User: A proline on an exposed target loop stands out at this site. The target is a cupin type-1 domain-containing protein from a Chloroflexota bacterium, and the binder is a nanobody.

Target sequence: MTRPVRHQTVEETWYVLNGTGKIWRCPPNTEPALVPATNVSPGDSVVIPTGWIFQFQAGPKGPLQFLCYTTPPWPGDGEAVLVEVGGLGEATV

Starting nanobody: QVQLVESGGGLVQPGRSLRLSCAASGYDVGLTVNAWYRQAPGKQRELVASIFPHGGTAYADSVKGRFTISRDNGKNTVYLQMNSLKPEDTAVYYCNVEFTDYWGQGTQVTVSS

The predicted pose of the binder on its target:
């Protein structure tokens, strides 16, 4: 699974082309343990709203391959901020 | 079949630069999250940088402003440009397709006087 990340100004949209996996998306100021992950598969679309923390994990049959785009366009360095705790497998200990 | 081959490591003096390359096959680097990790002697492996399919990047605080992850989708290759190297950057650097067990064998970077 990814390290958890949030974006500061953009909304991100995925369209899954190949592979399966899980995505976890957590609103700001929400307890991560209360937010379930969502399964994704080819043909699924996922929106990650600005400021939400997100994390994903590929299934066992290979990398998750997806189209990914942002609104507004990606502004460059500093937009993505790594976060210490996510919902997919980061234990609190 | 997925393969990742790192290159570009070496011994350099502090303040110098290196560029690491990760030649990937069996998948499209432009459609995955690709990352560089490093592991120093006696420490746990840590994330250094990630690049998303849309081209967005994320960095560990310890390397922000000094390291740049990039890719060339036509060559199916991911890069790590490492500037202003410090002794604490000494580690084996690994490339990875995030959330998979696909790792390269690693390339040693040593920063020493």

How do they meet?

Model: Every structure and binding outcome here is computed, not measured. Numbering runs sequentially along each chain, without an antibody scheme. The proline is the target's P63, touched by the binder's V2, Y27 and CDR3. CDR1 also lies along the target strand at Q65 and F66, while CDR2 reaches toward W74. Each candidate is compared with the reference, the best design so far.

User: The binder's F52, in CDR2, has no steady target contact. Is F52->Y predicted to disrupt association?

Model: No, predicted association is essentially unaffected. Y52 finds no steady partner either, so its hydroxyl probably has little to do. The reference keeps F52.

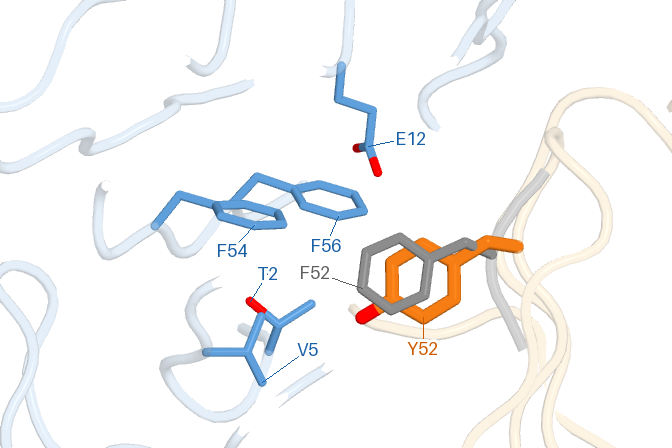
F52->Y near target residues F54 and F56, with the old side chain gray, the new one orange and the target's residues blue. Here and below, any dashes link polar atoms that lie close in one sampled model; the text follows the consensus of the predictions, so the two can differ.

User: The binder's P53, also in CDR2, rests against the target's F66 and C68. Does P53->R leave predicted affinity intact?

Model: No, predicted affinity drops, and the complex has no reliable placement. A long, charged side chain probably suits this nonpolar patch poorly. P53 stays.

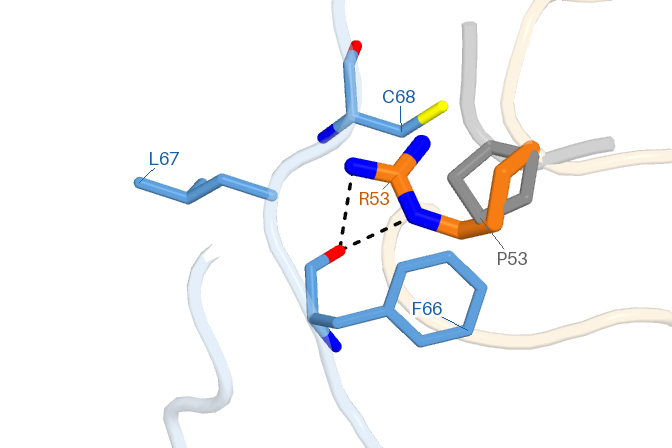
P53->R with target residues F66, L67 and C68.

User: Is P53->Y, at that same contact with F66 and C68, a stronger binder in the predictions?

Model: No, it is predicted to be weaker, with an uncertain binding geometry. An aromatic ring may be too bulky here, and it gives up proline's restraint on the backbone. The edit is dropped.

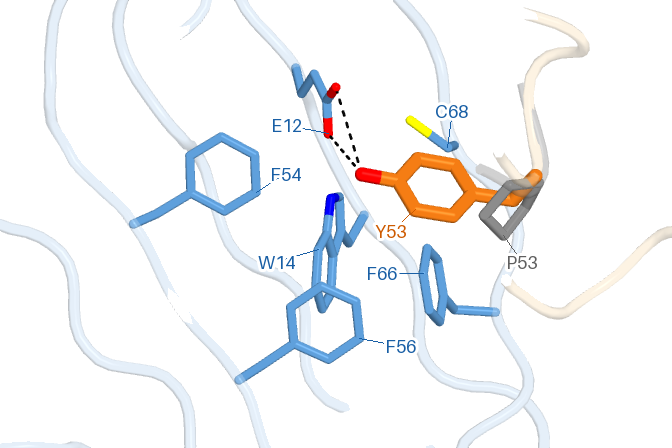
P53->Y with target residues including W14, F66 and C68.

User: Next door, the binder's H54 hydrogen-bonds to the target's E12 and lies against C68, T70 and W74. Is H54->L favourable for predicted binding?

Model: No, it is predicted to be unfavourable, and no dependable pose emerges. Leucine lacks both the flat ring and the polar nitrogens of histidine, either of which may matter on this mixed surface. H54 remains.

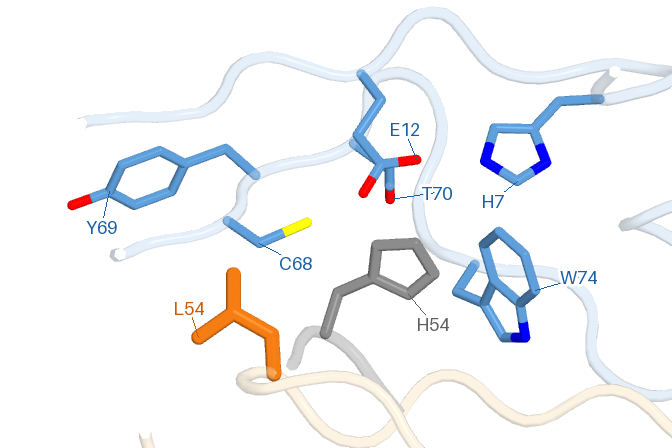
H54->L with target residues including E12, C68, T70 and W74.

User: My budget only covers variants predicted to improve binding. The binder's Y27, in CDR1, leans on the target's P63. Does Y27->F qualify?

Model: It doesn't; predicted binding is about flat. F27 leans on P63 too, suggesting that the hydroxyl is dispensable. The reference is unchanged.

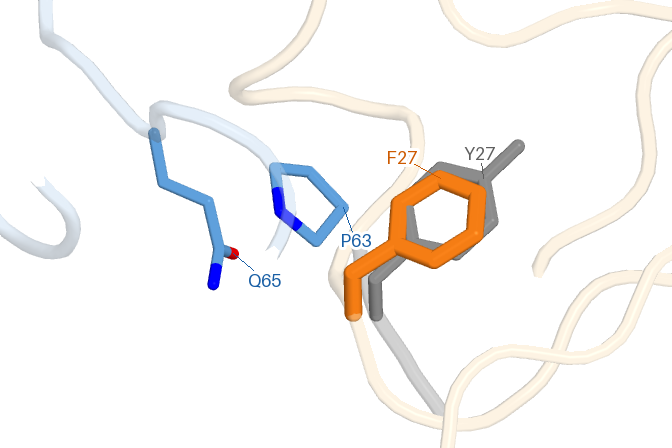
Y27->F with target residues P63 and Q65.

User: Does Y27->E, replacing that ring beside P63, disrupt the modelled association?

Model: Yes, modelled association is disrupted, and the binder's position becomes uncertain. Aromatic faces pack well against proline, which would explain why phenylalanine is tolerated and a charged glutamate is not. Y27 stays.

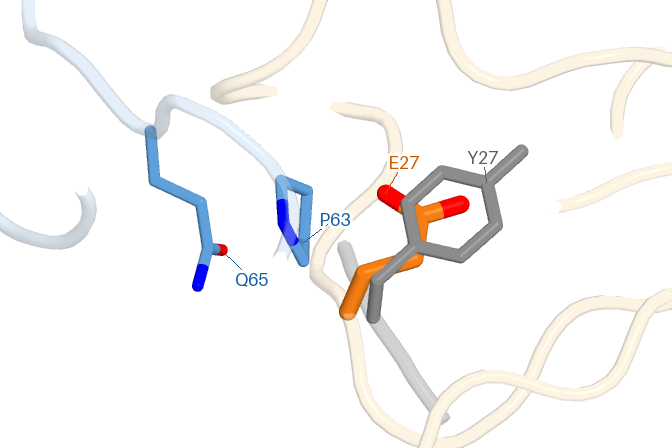
Y27->E with target residues P63 and Q65.

User: The binder's V97, in CDR3, also touches P63. Does V97->I leave predicted affinity intact?

Model: Yes, predicted affinity is intact. I97 keeps the P63 contact, and its extra carbon seems to fit without adding anything. The reference retains V97.

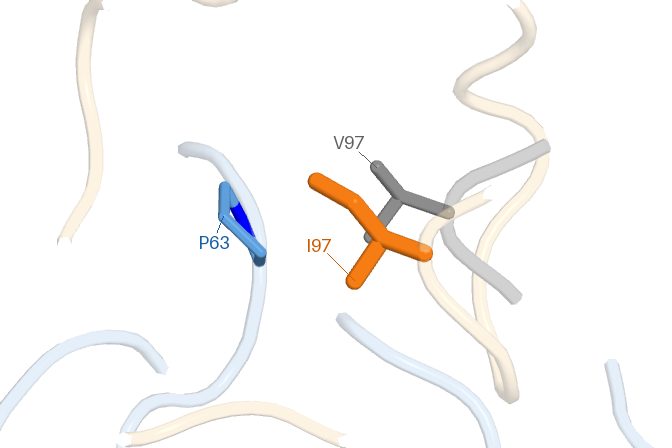
V97->I with target residue P63.

User: The binder's H54 meets the target's E12, C68, T70 and W74, while its E98, in CDR3, only grazes T2. Is a candidate with H54->R and E98->I predicted to bind more strongly?

Model: No, it is a weaker binder in the predictions, with no trustworthy pose. Losing the histidine ring would fit the leucine result, but E98->I could also contribute. Neither edit is kept.

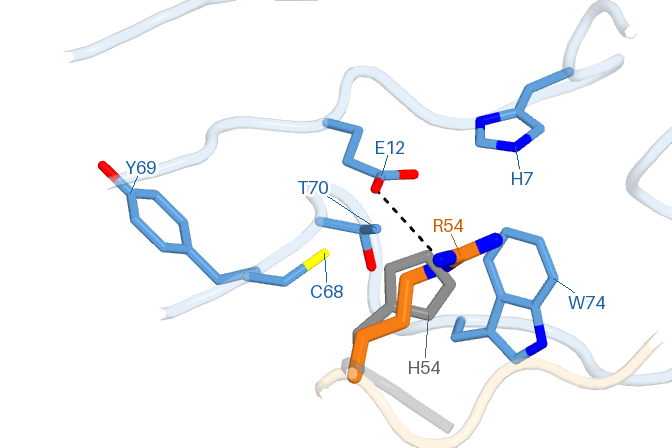
H54->R with target residues including E12, C68, T70 and W74.

User: The binder's T32, in CDR1, just brushes the target's P63, L64 and Q65. Is T32->N a favourable change in the predictions?

Model: No, it is predicted to be unfavourable, and the complex cannot be placed with confidence. Such light contacts don't explain that, though threonine's branched shape may support the loop. T32 stays.

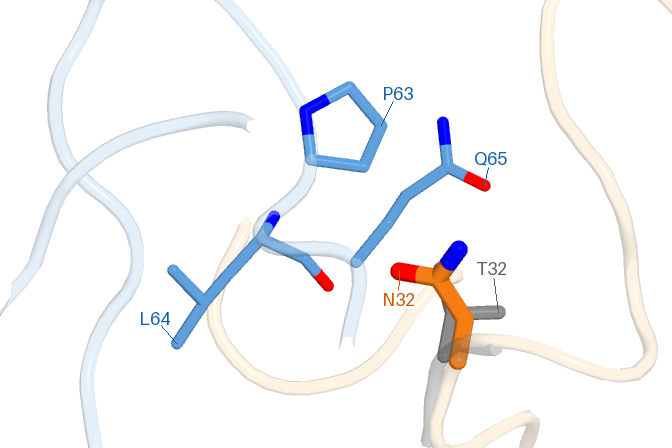
T32->N with target residues P63, L64 and Q65.

User: Back at the binder's P53, against F66 and C68, does P53->I qualify for my budget?

Model: It doesn't; predicted binding goes down, again without a settled pose. Charged, aromatic and aliphatic replacements all lose, so proline's compactness or rigidity probably matters more than hydrophobicity alone. P53 remains.

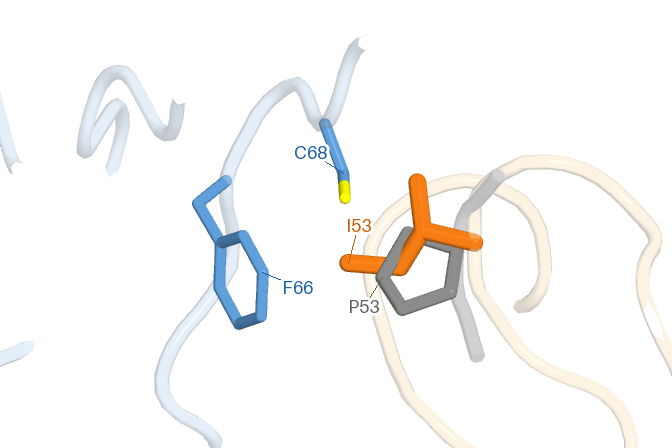
P53->I with target residues F66 and C68.

User: The binder's A58, in CDR2, hardly reaches the target's A80, and its T100, in CDR3, sits against P63. Are A58->N and T100->S together expected to disrupt association?

Model: No, predicted association is promoted. N58 still only grazes A80, while S100 leaves P63 and brushes the target's A58. These contacts don't explain the gain, and neither edit can be credited alone. Both enter the reference.

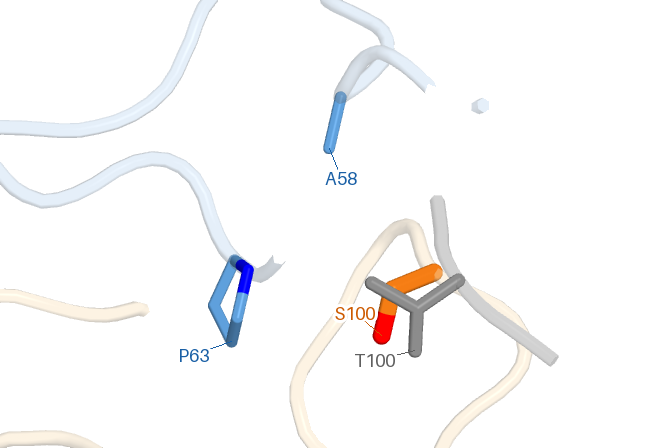
T100->S with target residues A58 and P63.

User: In that reference, the binder's F99, in CDR3, lies against the target's T2, F56 and Q57 and pairs backbones with its A58. Does F99->D leave predicted affinity intact?

Model: No, predicted affinity actually increases, by a large margin. D99 keeps the backbone pairing with A58, adds another with M1, hydrogen-bonds to the L64 backbone and touches F56, A58 and P63. Elsewhere, the binder's L31, T32 and F52 gain packing on the target's F66, P63 and W74 respectively, while V2 leaves P63. A small polar residue probably lets CDR3 settle closer to exposed target backbone than the bulky ring allows. This becomes the reference.

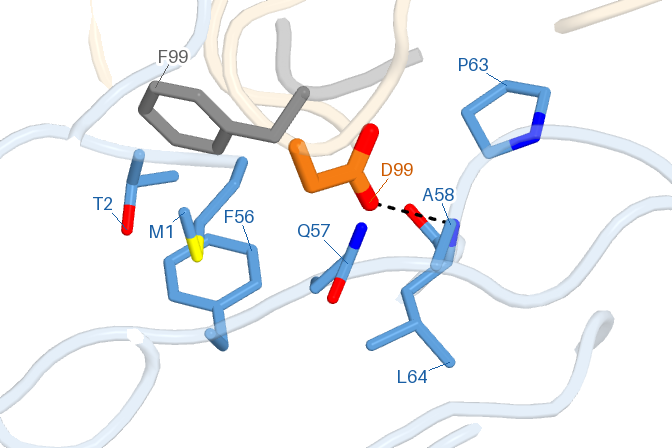
F99->D with target residues including M1, F56, A58, P63 and L64.

User: The binder's Y102, in CDR3, covers the target's G62 and P63. Is Y102->W predicted to make a stronger binder?

Model: Yes, predicted binding is stronger. W102 spans the target loop from P60 through P63, probably because its broader ring covers more of the turn. The binder's E98 loses a backbone bond to T2 but gains packing on F56 and P63 and a hydrogen bond to the L64 backbone. Meanwhile, T32 comes off P63 and D99 off F56. W102 is carried forward.

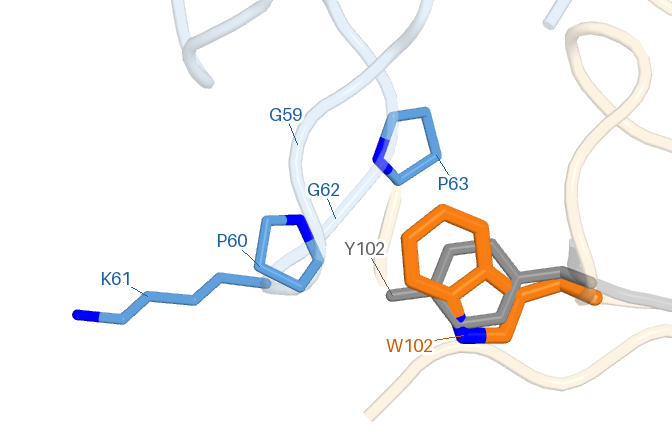
Y102->W with the target loop from G59 to P63.

User: In the binder's CDR2, G56 skims the target's W74, and N58 now skims D77 and G78. Are G56->F and N58->L together favourable for predicted binding?

Model: No, the pair is predicted to be unfavourable. The binder's new F56 meets the target's H7 and W74, while L58 only brushes V5, A80 and L82. H54 gains a hydrogen bond to E12, and D99 packs against M1. However, the binder's F52 and T57 lose their hold on W74, and its K64 leaves D77. The added bulk may displace CDR2 from that target loop, though neither edit can be singled out. Both are dropped.

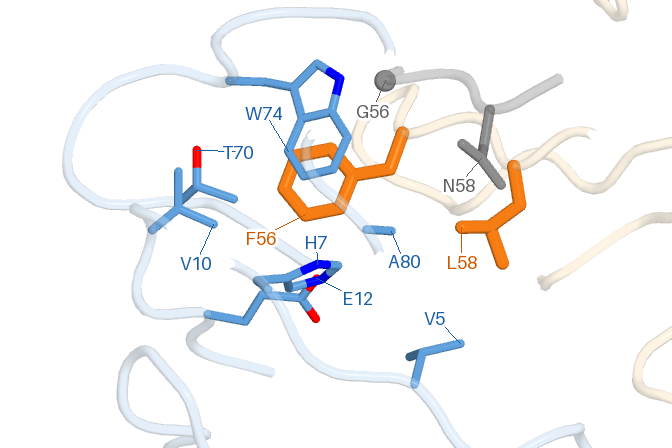
G56->F and N58->L with target residues including V5, H7, W74 and A80.

User: The binder's F52 now rests on the target's W74. Does F52->Y qualify for my budget in this setting?

Model: It doesn't; predicted binding is roughly flat. Y52 makes the same contact, so the hydroxyl again appears to add nothing. F52 stays.

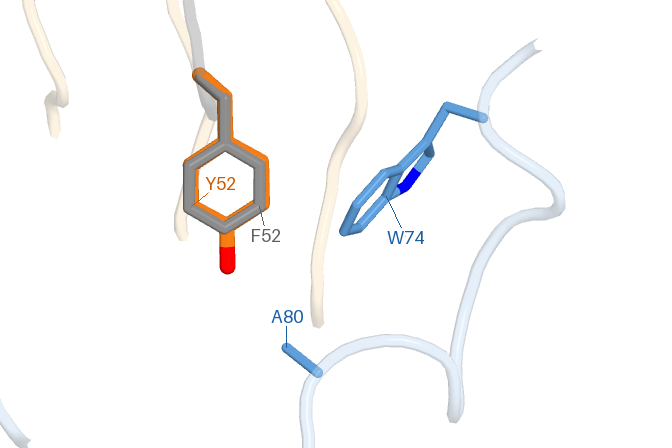
F52->Y with target residues W74 and A80.

User: The binder's Y59, in CDR2, lies against the target's D77. Is Y59->N predicted to disrupt association?

Model: No, association is promoted in the predictions. N59 still touches D77 and adds hydrogen bonds to it through both backbone and side chain. A short amide that donates hydrogen bonds probably suits this acidic residue better than a large ring does. N59 joins the reference.

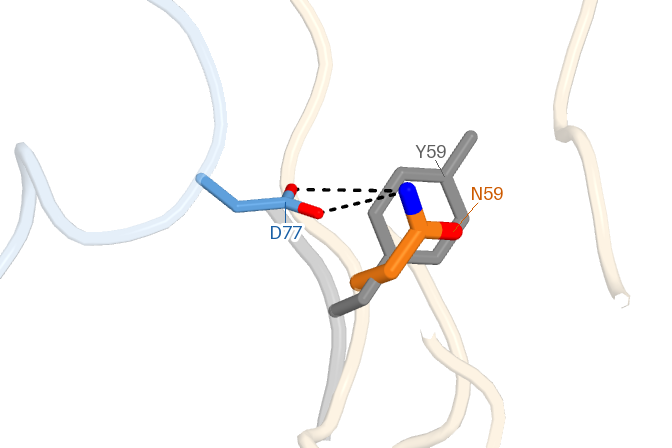
Y59->N with target residue D77.

User: Which design comes out best overall?

Model: The one carrying A58->N, Y59->N, F99->D, T100->S and Y102->W. It is predicted to bind far better than the start, with a confidently modelled interface.

Its sequence: QVQLVESGGGLVQPGRSLRLSCAASGYDVGLTVNAWYRQAPGKQRELVASIFPHGGTNNADSVKGRFTISRDNGKNTVYLQMNSLKPEDTAVYYCNVEDSDWWGQGTQVTVSS

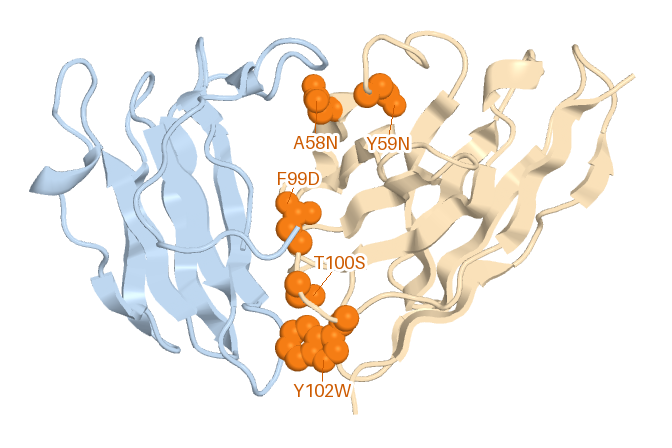
The final complex, with the target pale blue, the binder pale orange and the side chains that differ from the start as orange spheres.

User: What does this target want from a binder?

Model: The predictions favor ring-rich cover around the target's P63: an aromatic at binder position 27, valine or isoleucine at 97, and tryptophan at 102 to reach along the loop. At 99 they strongly favor aspartate over phenylalanine. Its partners shift between models, and in the final one D99 meets the target's M1, T2, T92 and V93 while E98 bonds to the L64 backbone.

Along the target strand, the binder's D28 and L31 supply backbone hydrogen bonds to Q65 and F66, though neither is varied here. In CDR2, the predictions favor proline at 53 against F66 and C68, and histidine at 54 against C68, T70 and W74. The histidine's bond to E12 is absent from the final model, so its shape may matter more. Phenylalanine or tyrosine serves at 52 beside W74, and asparagine at 59 suits D77.

The predictions argue against glutamate at 27, asparagine at 32, larger residues at 53, leucine at 54, arginine at 54 combined with isoleucine at 98, and bulky hydrophobic residues placed together at 56 and 58.